# Interface mutations in a minibinder against thiosulfate sulfurtransferase GlpE

The target is thiosulfate sulfurtransferase GlpE from Halieaceae.

Target sequence: MIVVETTEAVLSYKRISIDEAKALIDSGGATVGDVRAADAYLEGCIENAIHIQQETLDEFLASADRDKPLVIYCYHGNSSQGAANYFWEQGFEEVYSVDGGYEAWRLKY

Starting binder sequence: QSREEERRELRRKLRAVRIMERMYEVIERDQEAQLEEAGEEGAEDIARELREVRIELRFYRRLKRELRAMLRALQ

This is the structural model for those sequences.
């Protein structure tokens, strides 16, 4: 039953550290999305990350398993928060933004 | 390619561009909120990134207008 805009609920994406992201990714159940520019992605990315870009985003939204955890990262963890919020609005049940982004990731892993 | 195939391709492109526009609109809104919370510390980095997001938004909005014009020309 839809009574009122239930999207006003408090639930949203979550911010996680690079260590928490590593644990989620190593468990094997998470989809990883990279929202950086194409040249940055090509120079280096988290293993198996999907590049979120114009050519593929429509198909990703159409085919993705929205019940799987989705880990979104950018350069430093700022724009990935808004990107994570976007995917939460698209119905992804469990969405994370990685604090520190790829810059923190590449220095540790 | 036929006129119908050309229209289908343009509609597919337009849909993809509108999806990108919406994503950047959400990012812009979130970064505006981050900037309000940042105070003076960290604000410069967020503001710089917000300017970049706004550049992306202008690009996708222009491309959207161009694709709509191209579709109208194929009527």
């Amino acid at each position: 039953m839809i009574v009122v805009e239930t999207t006003e609920a408090v639930l949203s994406y979550k911010r996680i550290s690079i260590d928490e992201a590593k644990a989620l990714i190593d468990s094997g159940g998470a989809t990883v999305g990279d929202v950086r520019a194409a040249d940055a992605y090509l120079e280096g990315c988290i293993e198996n990350a999907i590049h979120i870009q114009q050519e593929t985003l429509d198909e990703f939204l159409a085919s993705a398993d929205r019940d799987k955890p989705l880990v979104i990262y950018c350069y430093h963890g700022n724009s990935s928060q808004g990107a994570a919020n976007y995917f939460w609005e698209q119905g992804f049940e469990e969405v994370y933004s990685v604090d520190g982004g790829y810059e923190a990731w590449r220095l540790k892993y | 390619q036929s006129r119908e195939e050309e229209r289908r391709e343009l509609r597919r492109k337009l849909r993809a561009v509108r999806i990108m526009e919406r994503m950047y609109e959400v990012i812009e809104r979130d970064q505006e909120a981050q900037l309000e919370e940042a105070g003076e510390e960290g604000a410069e980095d967020i503001a710089r990134e917000l300017r970049e997001v706004r550049i992306e938004l202008r690009f996708y909005r222009r491309l959207k207008r161009e694709l709509r014009a191209m579709l109208r020309a194929l009527q």

All structures and outcomes here are computational, with each verdict resting on a predicted interface and none on an experiment.

## Helix 1 and the neighbouring face of helix 2

Step 1 combines A16V and I27R, and the predicted effect is strongly negative. In the parent sequence, binder Ala16 grazes target Gln54, while Ile27 rests against target Ser79, Gly82 and Ala83. The variant yields no reliable complex. A long, charged arginine may suit that compact surface poorly, but this step cannot separate the two mutations.

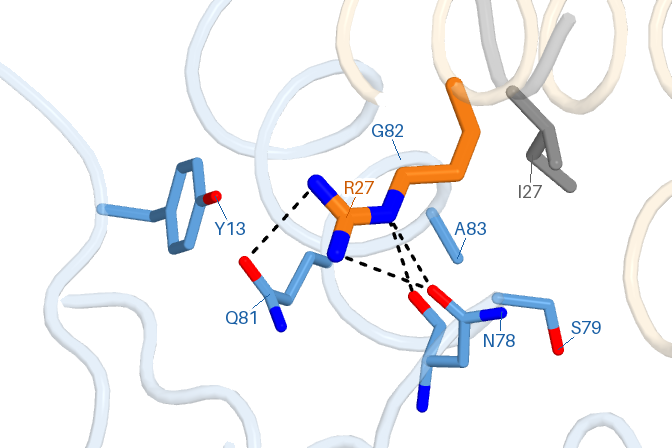
I27R near target Ser79, Gly82 and Ala83, with the old side chain in gray, the new one in orange and target residues in blue. Only one of the repeated predictions is pictured each time, with dashes for its possible hydrogen bonds; the text goes by what most predictions agree on, which may be fewer bonds.

In step 2, M23L with D45E is predicted to improve binding. Binder Met23 contacts target Ile52, Leu57 and Tyr86, whereas Leu23 meets Ala83 and Tyr86. On helix 2, Asp45 has no stable partner, but the longer Glu45 reaches target His76 and hydrogen bonds to Asn78. Either the altered hydrophobic fit or the added reach could help, and both mutations enter the parent sequence.

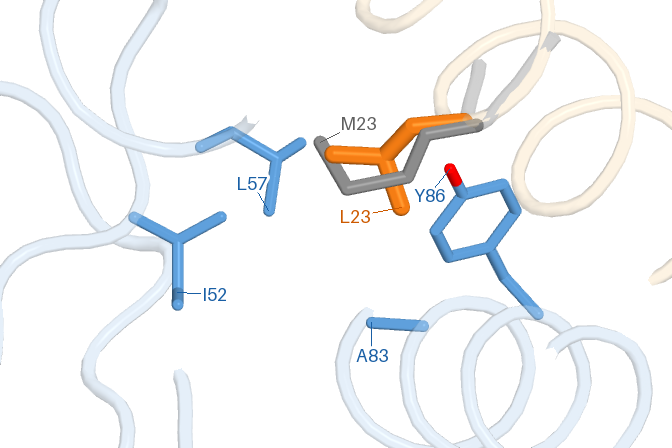
M23L beside target Ile52, Leu57, Ala83 and Tyr86.

Step 3 tests A16V alone, which underperforms severely in silico. Valine presses against target Gln54 and Asp58, and binder Arg15 loses its packing with Asp58. A branched, nonpolar group may be unwelcome beside these polar residues. This mutation could by itself account for much of the loss in step 1.

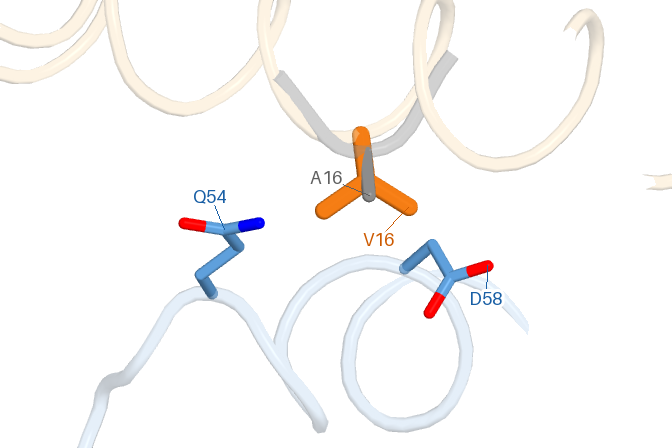
A16V next to target Gln54 and Asp58.

The pair A16T and R22K, in step 4, is predicted to be tolerated, with no clear gain, so the parent sequence stands. Binder Thr16 hydrogen bonds to target Gln54. Lys22 keeps the arginine's contact with target Tyr86 but lacks its salt bridge to Glu89. Arg15 again loses its packing with Asp58, so that loss is unlikely to explain step 3. Threonine resembles valine in shape, which suggests that polarity matters more than size here.

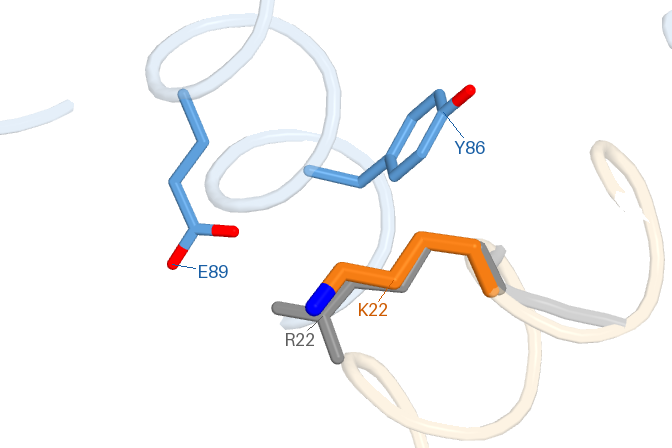
R22K with target Tyr86 and Glu89.

With E45M and E49P in step 5, predicted affinity is far lower. Both binder glutamates hydrogen bond to target Asn78 in the parent sequence, and the variant cannot be placed with confidence. Neither replacement offers a carboxylate, and proline may also distort helix 2.

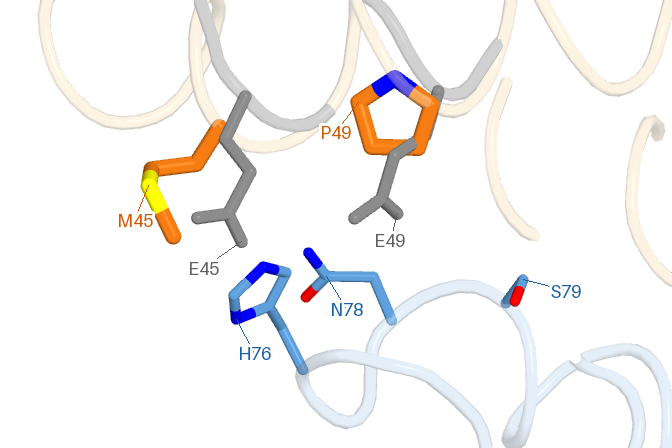
E49P and E45M, laid onto the earlier design's pose, near target His76, Asn78 and Ser79.

## Contacts from target Asn78 to Glu89 and around Gln54

Step 6 introduces V26F and F59H, and the variant outperforms the parent sequence in silico. Binder Phe26 keeps the valine's contacts with target Asn85 and Tyr86 and extends to Glu89, although Arg22 loses its salt bridge there. Position 59 makes no lasting target contact with either side chain. The broad aromatic ring is therefore the likelier contributor, though it is not tested alone. Both mutations are carried forward.

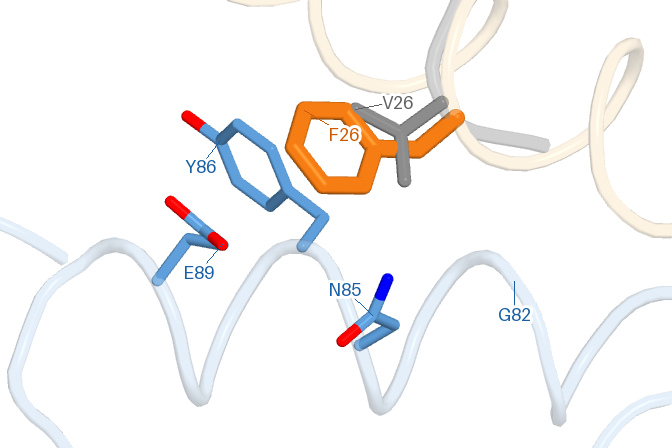
V26F facing target Gly82, Asn85, Tyr86 and Glu89.

In step 7, F26K together with Y60N is predicted to impair binding. Binder Lys26 stays on target Tyr86 and forms a salt bridge with Glu89, but leaves Asn85. Asn60 replaces the tyrosine's packing against target Gln54 with a hydrogen bond. Binder Ile19, Arg22 and Asp30 also shed contacts, so the new polar interactions apparently do not repay the lost packing.

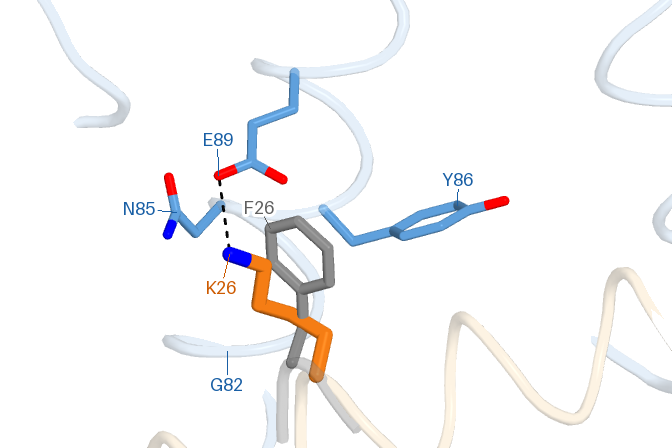
F26K with target Gly82, Asn85, Tyr86 and Glu89.

V17W and Q31H make up step 8 and are predicted to be highly damaging. Binder Val17 originally just brushes target Gln54, and Gln31 lies against Ser79. No trustworthy pose emerges for the variant, so crowding by either new ring is only a conjecture.

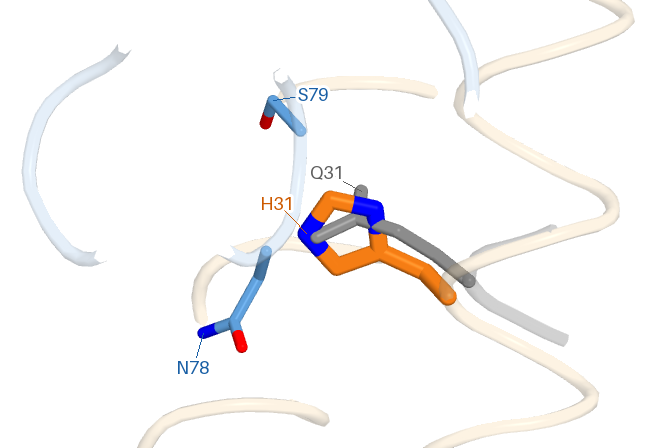
Q31H near target Asn78 and Ser79.

Step 9 pairs M20T with F26V, and the predicted effect is negative. Binder Met20 spans target Gln53, Gln54 and Leu57, whereas threonine reaches only Gln54. Val26 retains only target Tyr86, and binder Ile19 loses Leu61. Both shorter side chains cover less of the target, which plausibly explains the decline.

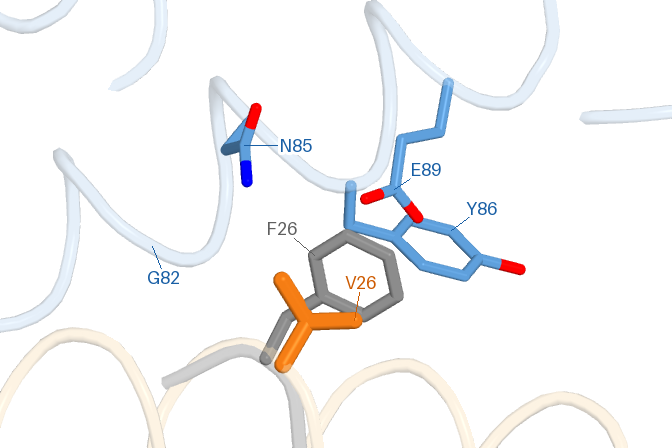
F26V beside target Gly82, Asn85, Tyr86 and Glu89.

Step 10 makes the single mutation Q31L, which is predicted to be advantageous and joins the parent sequence. The side chain moves from target Ser79 to Asn78. Binder Glu49 gains a hydrogen bond to Ser79, while Tyr60 loses contact with target Gln54. Leucine may supply useful packing along the loop while leaving the serine free for Glu49.

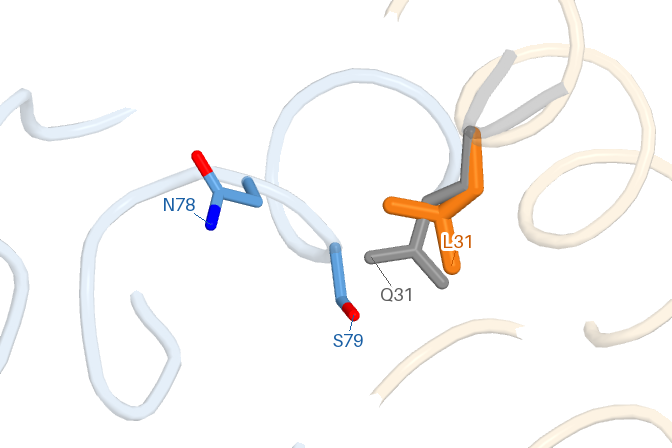
Q31L with target Asn78 and Ser79.

For M20T with L31E, in step 11, predicted affinity is lower. Binder Thr20 again gives up target Gln53 and Leu57. Glu31 leaves Asn78 for Ser79 and hydrogen bonds to its backbone, while the bond from binder Glu49 to Ser79 disappears. This fits the reading of step 10, although the shorter residue at position 20 may share responsibility.

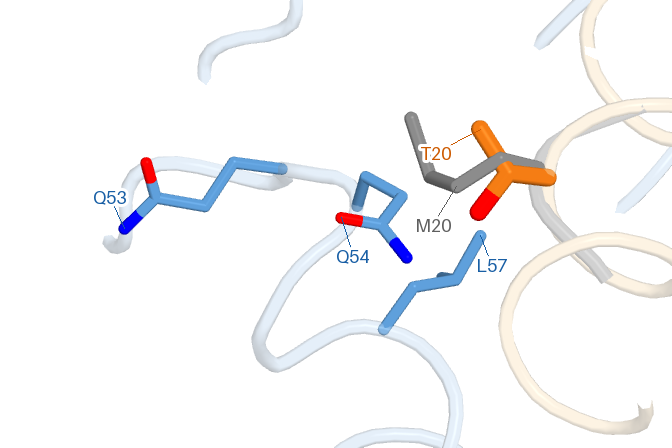
M20T near target Gln53, Gln54 and Leu57.

Step 12 restores two starting residues through L23M and L31Q, and the variant underperforms in silico. Binder Leu23, which in this parent sequence touches target Leu57, Ala83 and Tyr86, gives way to a methionine contacting Ile52, Tyr86 and Phe87. Gln31 returns to target Ser79, and binder Glu49 again loses its bond there. Reversing step 10 could suffice, so the role of position 23 remains uncertain.

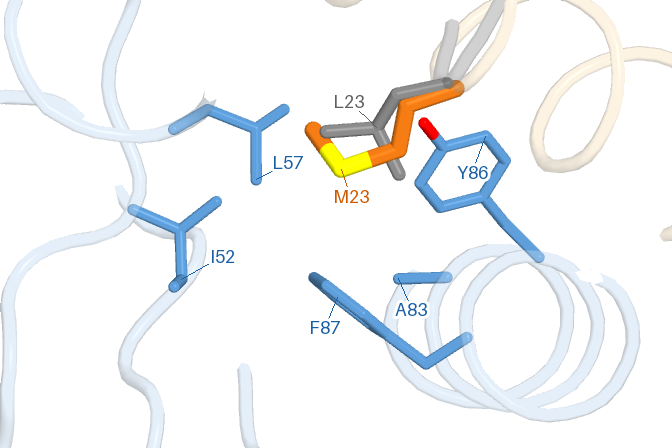
L23M among target Ile52, Leu57, Ala83, Tyr86 and Phe87.

## The centre and edges of the helix 1 contact face

R18M, in step 13, leaves predicted binding essentially unchanged and is not adopted. Neither arginine nor methionine engages the target consistently, as fits a binder position outside the interface.

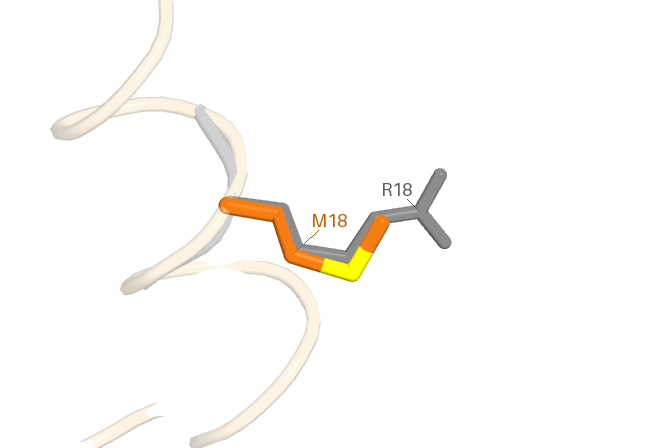
R18M, with no target residue close enough to be drawn.

In step 14, F26E and E45D together are predicted to impair binding. Binder Glu26 contacts target Gly82, Asn85 and Tyr86 and hydrogen bonds to Asn85, but its negative charge sits close to Glu89. The shorter Asp45 loses target His76 and only skims Asn78. Charge repulsion and reduced reach may both outweigh the new backbone hydrogen bonds that binder Asp30 and Glu49 make to target Gly82 and Ser79.

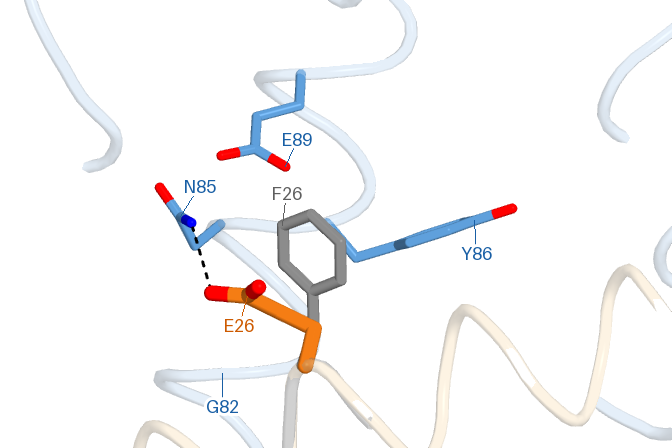
F26E with target Gly82, Asn85, Tyr86 and Glu89.

Step 15 combines I27Q and D30N, with a negative predicted effect. Binder Gln27 keeps target Ala83 but loses Ser79, while Asn30 retains the aspartate's contacts with Gln81 and Gly82. The hydrogen bond from binder Glu49 shifts to the Ser79 backbone. A polar amide may fit this surface less well than isoleucine, though losing the charge at position 30 could also matter.

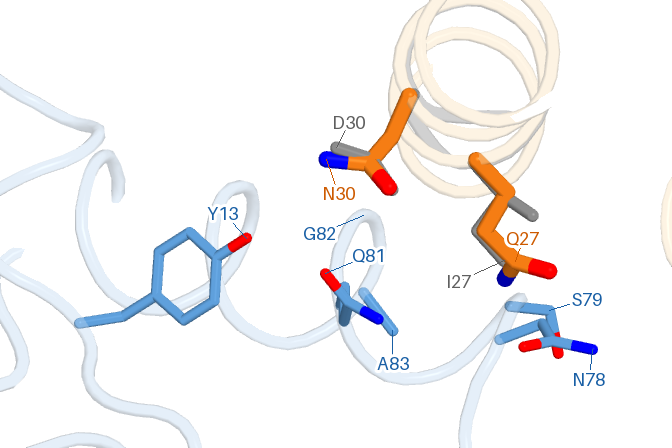
D30N and I27Q near target Asn78, Ser79, Gln81, Gly82 and Ala83.

When R15E accompanies I27Q in step 16, the variant underperforms in silico. Binder Arg15 forms a salt bridge with target Asp58, whereas the like-charged Glu15 makes no stable contact. Gln27 here keeps both target Ser79 and Ala83, and the Glu49 bond again moves to the backbone. The lost salt bridge is a plausible cause, but the glutamine may contribute.

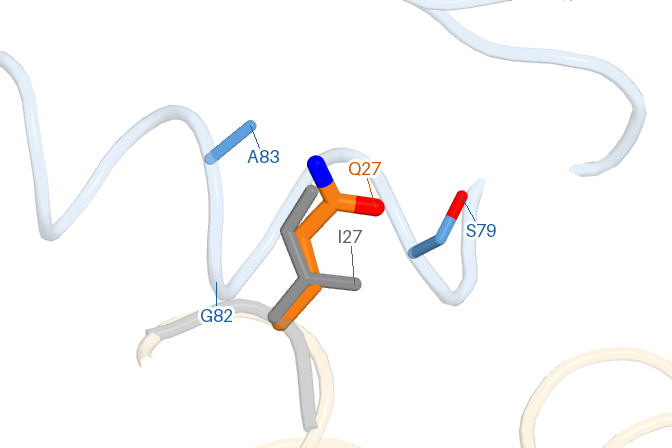
I27Q beside target Ser79, Gly82 and Ala83.

Step 17 applies L23D and I27T, and predicted affinity is far lower. The model finds no convincing arrangement of the two chains. Aspartate would place a charge where binder Leu23 meets target Leu57, Ala83 and Tyr86, and threonine would shrink the neighbouring nonpolar contact with Ser79 and Ala83.

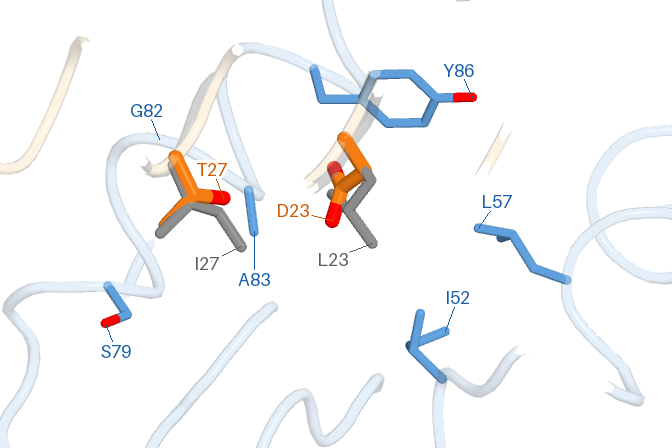
L23D and I27T, laid onto the earlier design's pose, near target Ile52, Leu57, Ser79, Gly82, Ala83 and Tyr86.

## The complete interface

The best design arises in step 10 and carries M23L, V26F, Q31L, D45E and F59H. It far outperforms the starting design in silico, and its interface is predicted with confidence.

Final binder sequence: QSREEERRELRRKLRAVRIMERLYEFIERDLEAQLEEAGEEGAEEIARELREVRIELRHYRRLKRELRAMLRALQ

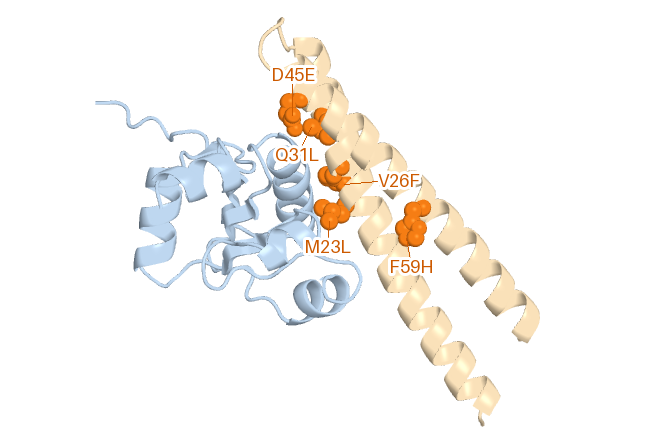
The final complex, with the target in pale blue, the binder in pale orange and side chains that differ from the start as orange spheres.

The predictions favor a hydrophobic stripe along binder helix 1. Ile19 and Met20 cover the region around target Leu57, Leu23 sits among Leu57, Ala83 and Tyr86, and Ile27 meets Ser79 and Ala83. An aromatic residue at position 26 spans target Asn85, Tyr86 and Glu89. Leucine at position 31, against target Asn78, is the only gain traced to a single mutation.

At the edges, the predictions favor binder Arg15 opposite target Asp58, and glutamates at 45 and 49 long enough to reach the loop bearing His76 and Asn78 and the adjacent Ser79. Position 16 accepts alanine or, apparently, threonine, while position 18 tolerates methionine.

The clearest substitution to avoid is valine at 16. Paired mutations also argue against shortening Met20, placing polar or charged residues at 23, 26, 27 or 31, setting acidic groups opposite target Asp58 or Glu89, and introducing proline at 49. In these models, extra hydrogen bonds and salt bridges generally fail to make up for lost hydrophobic coverage.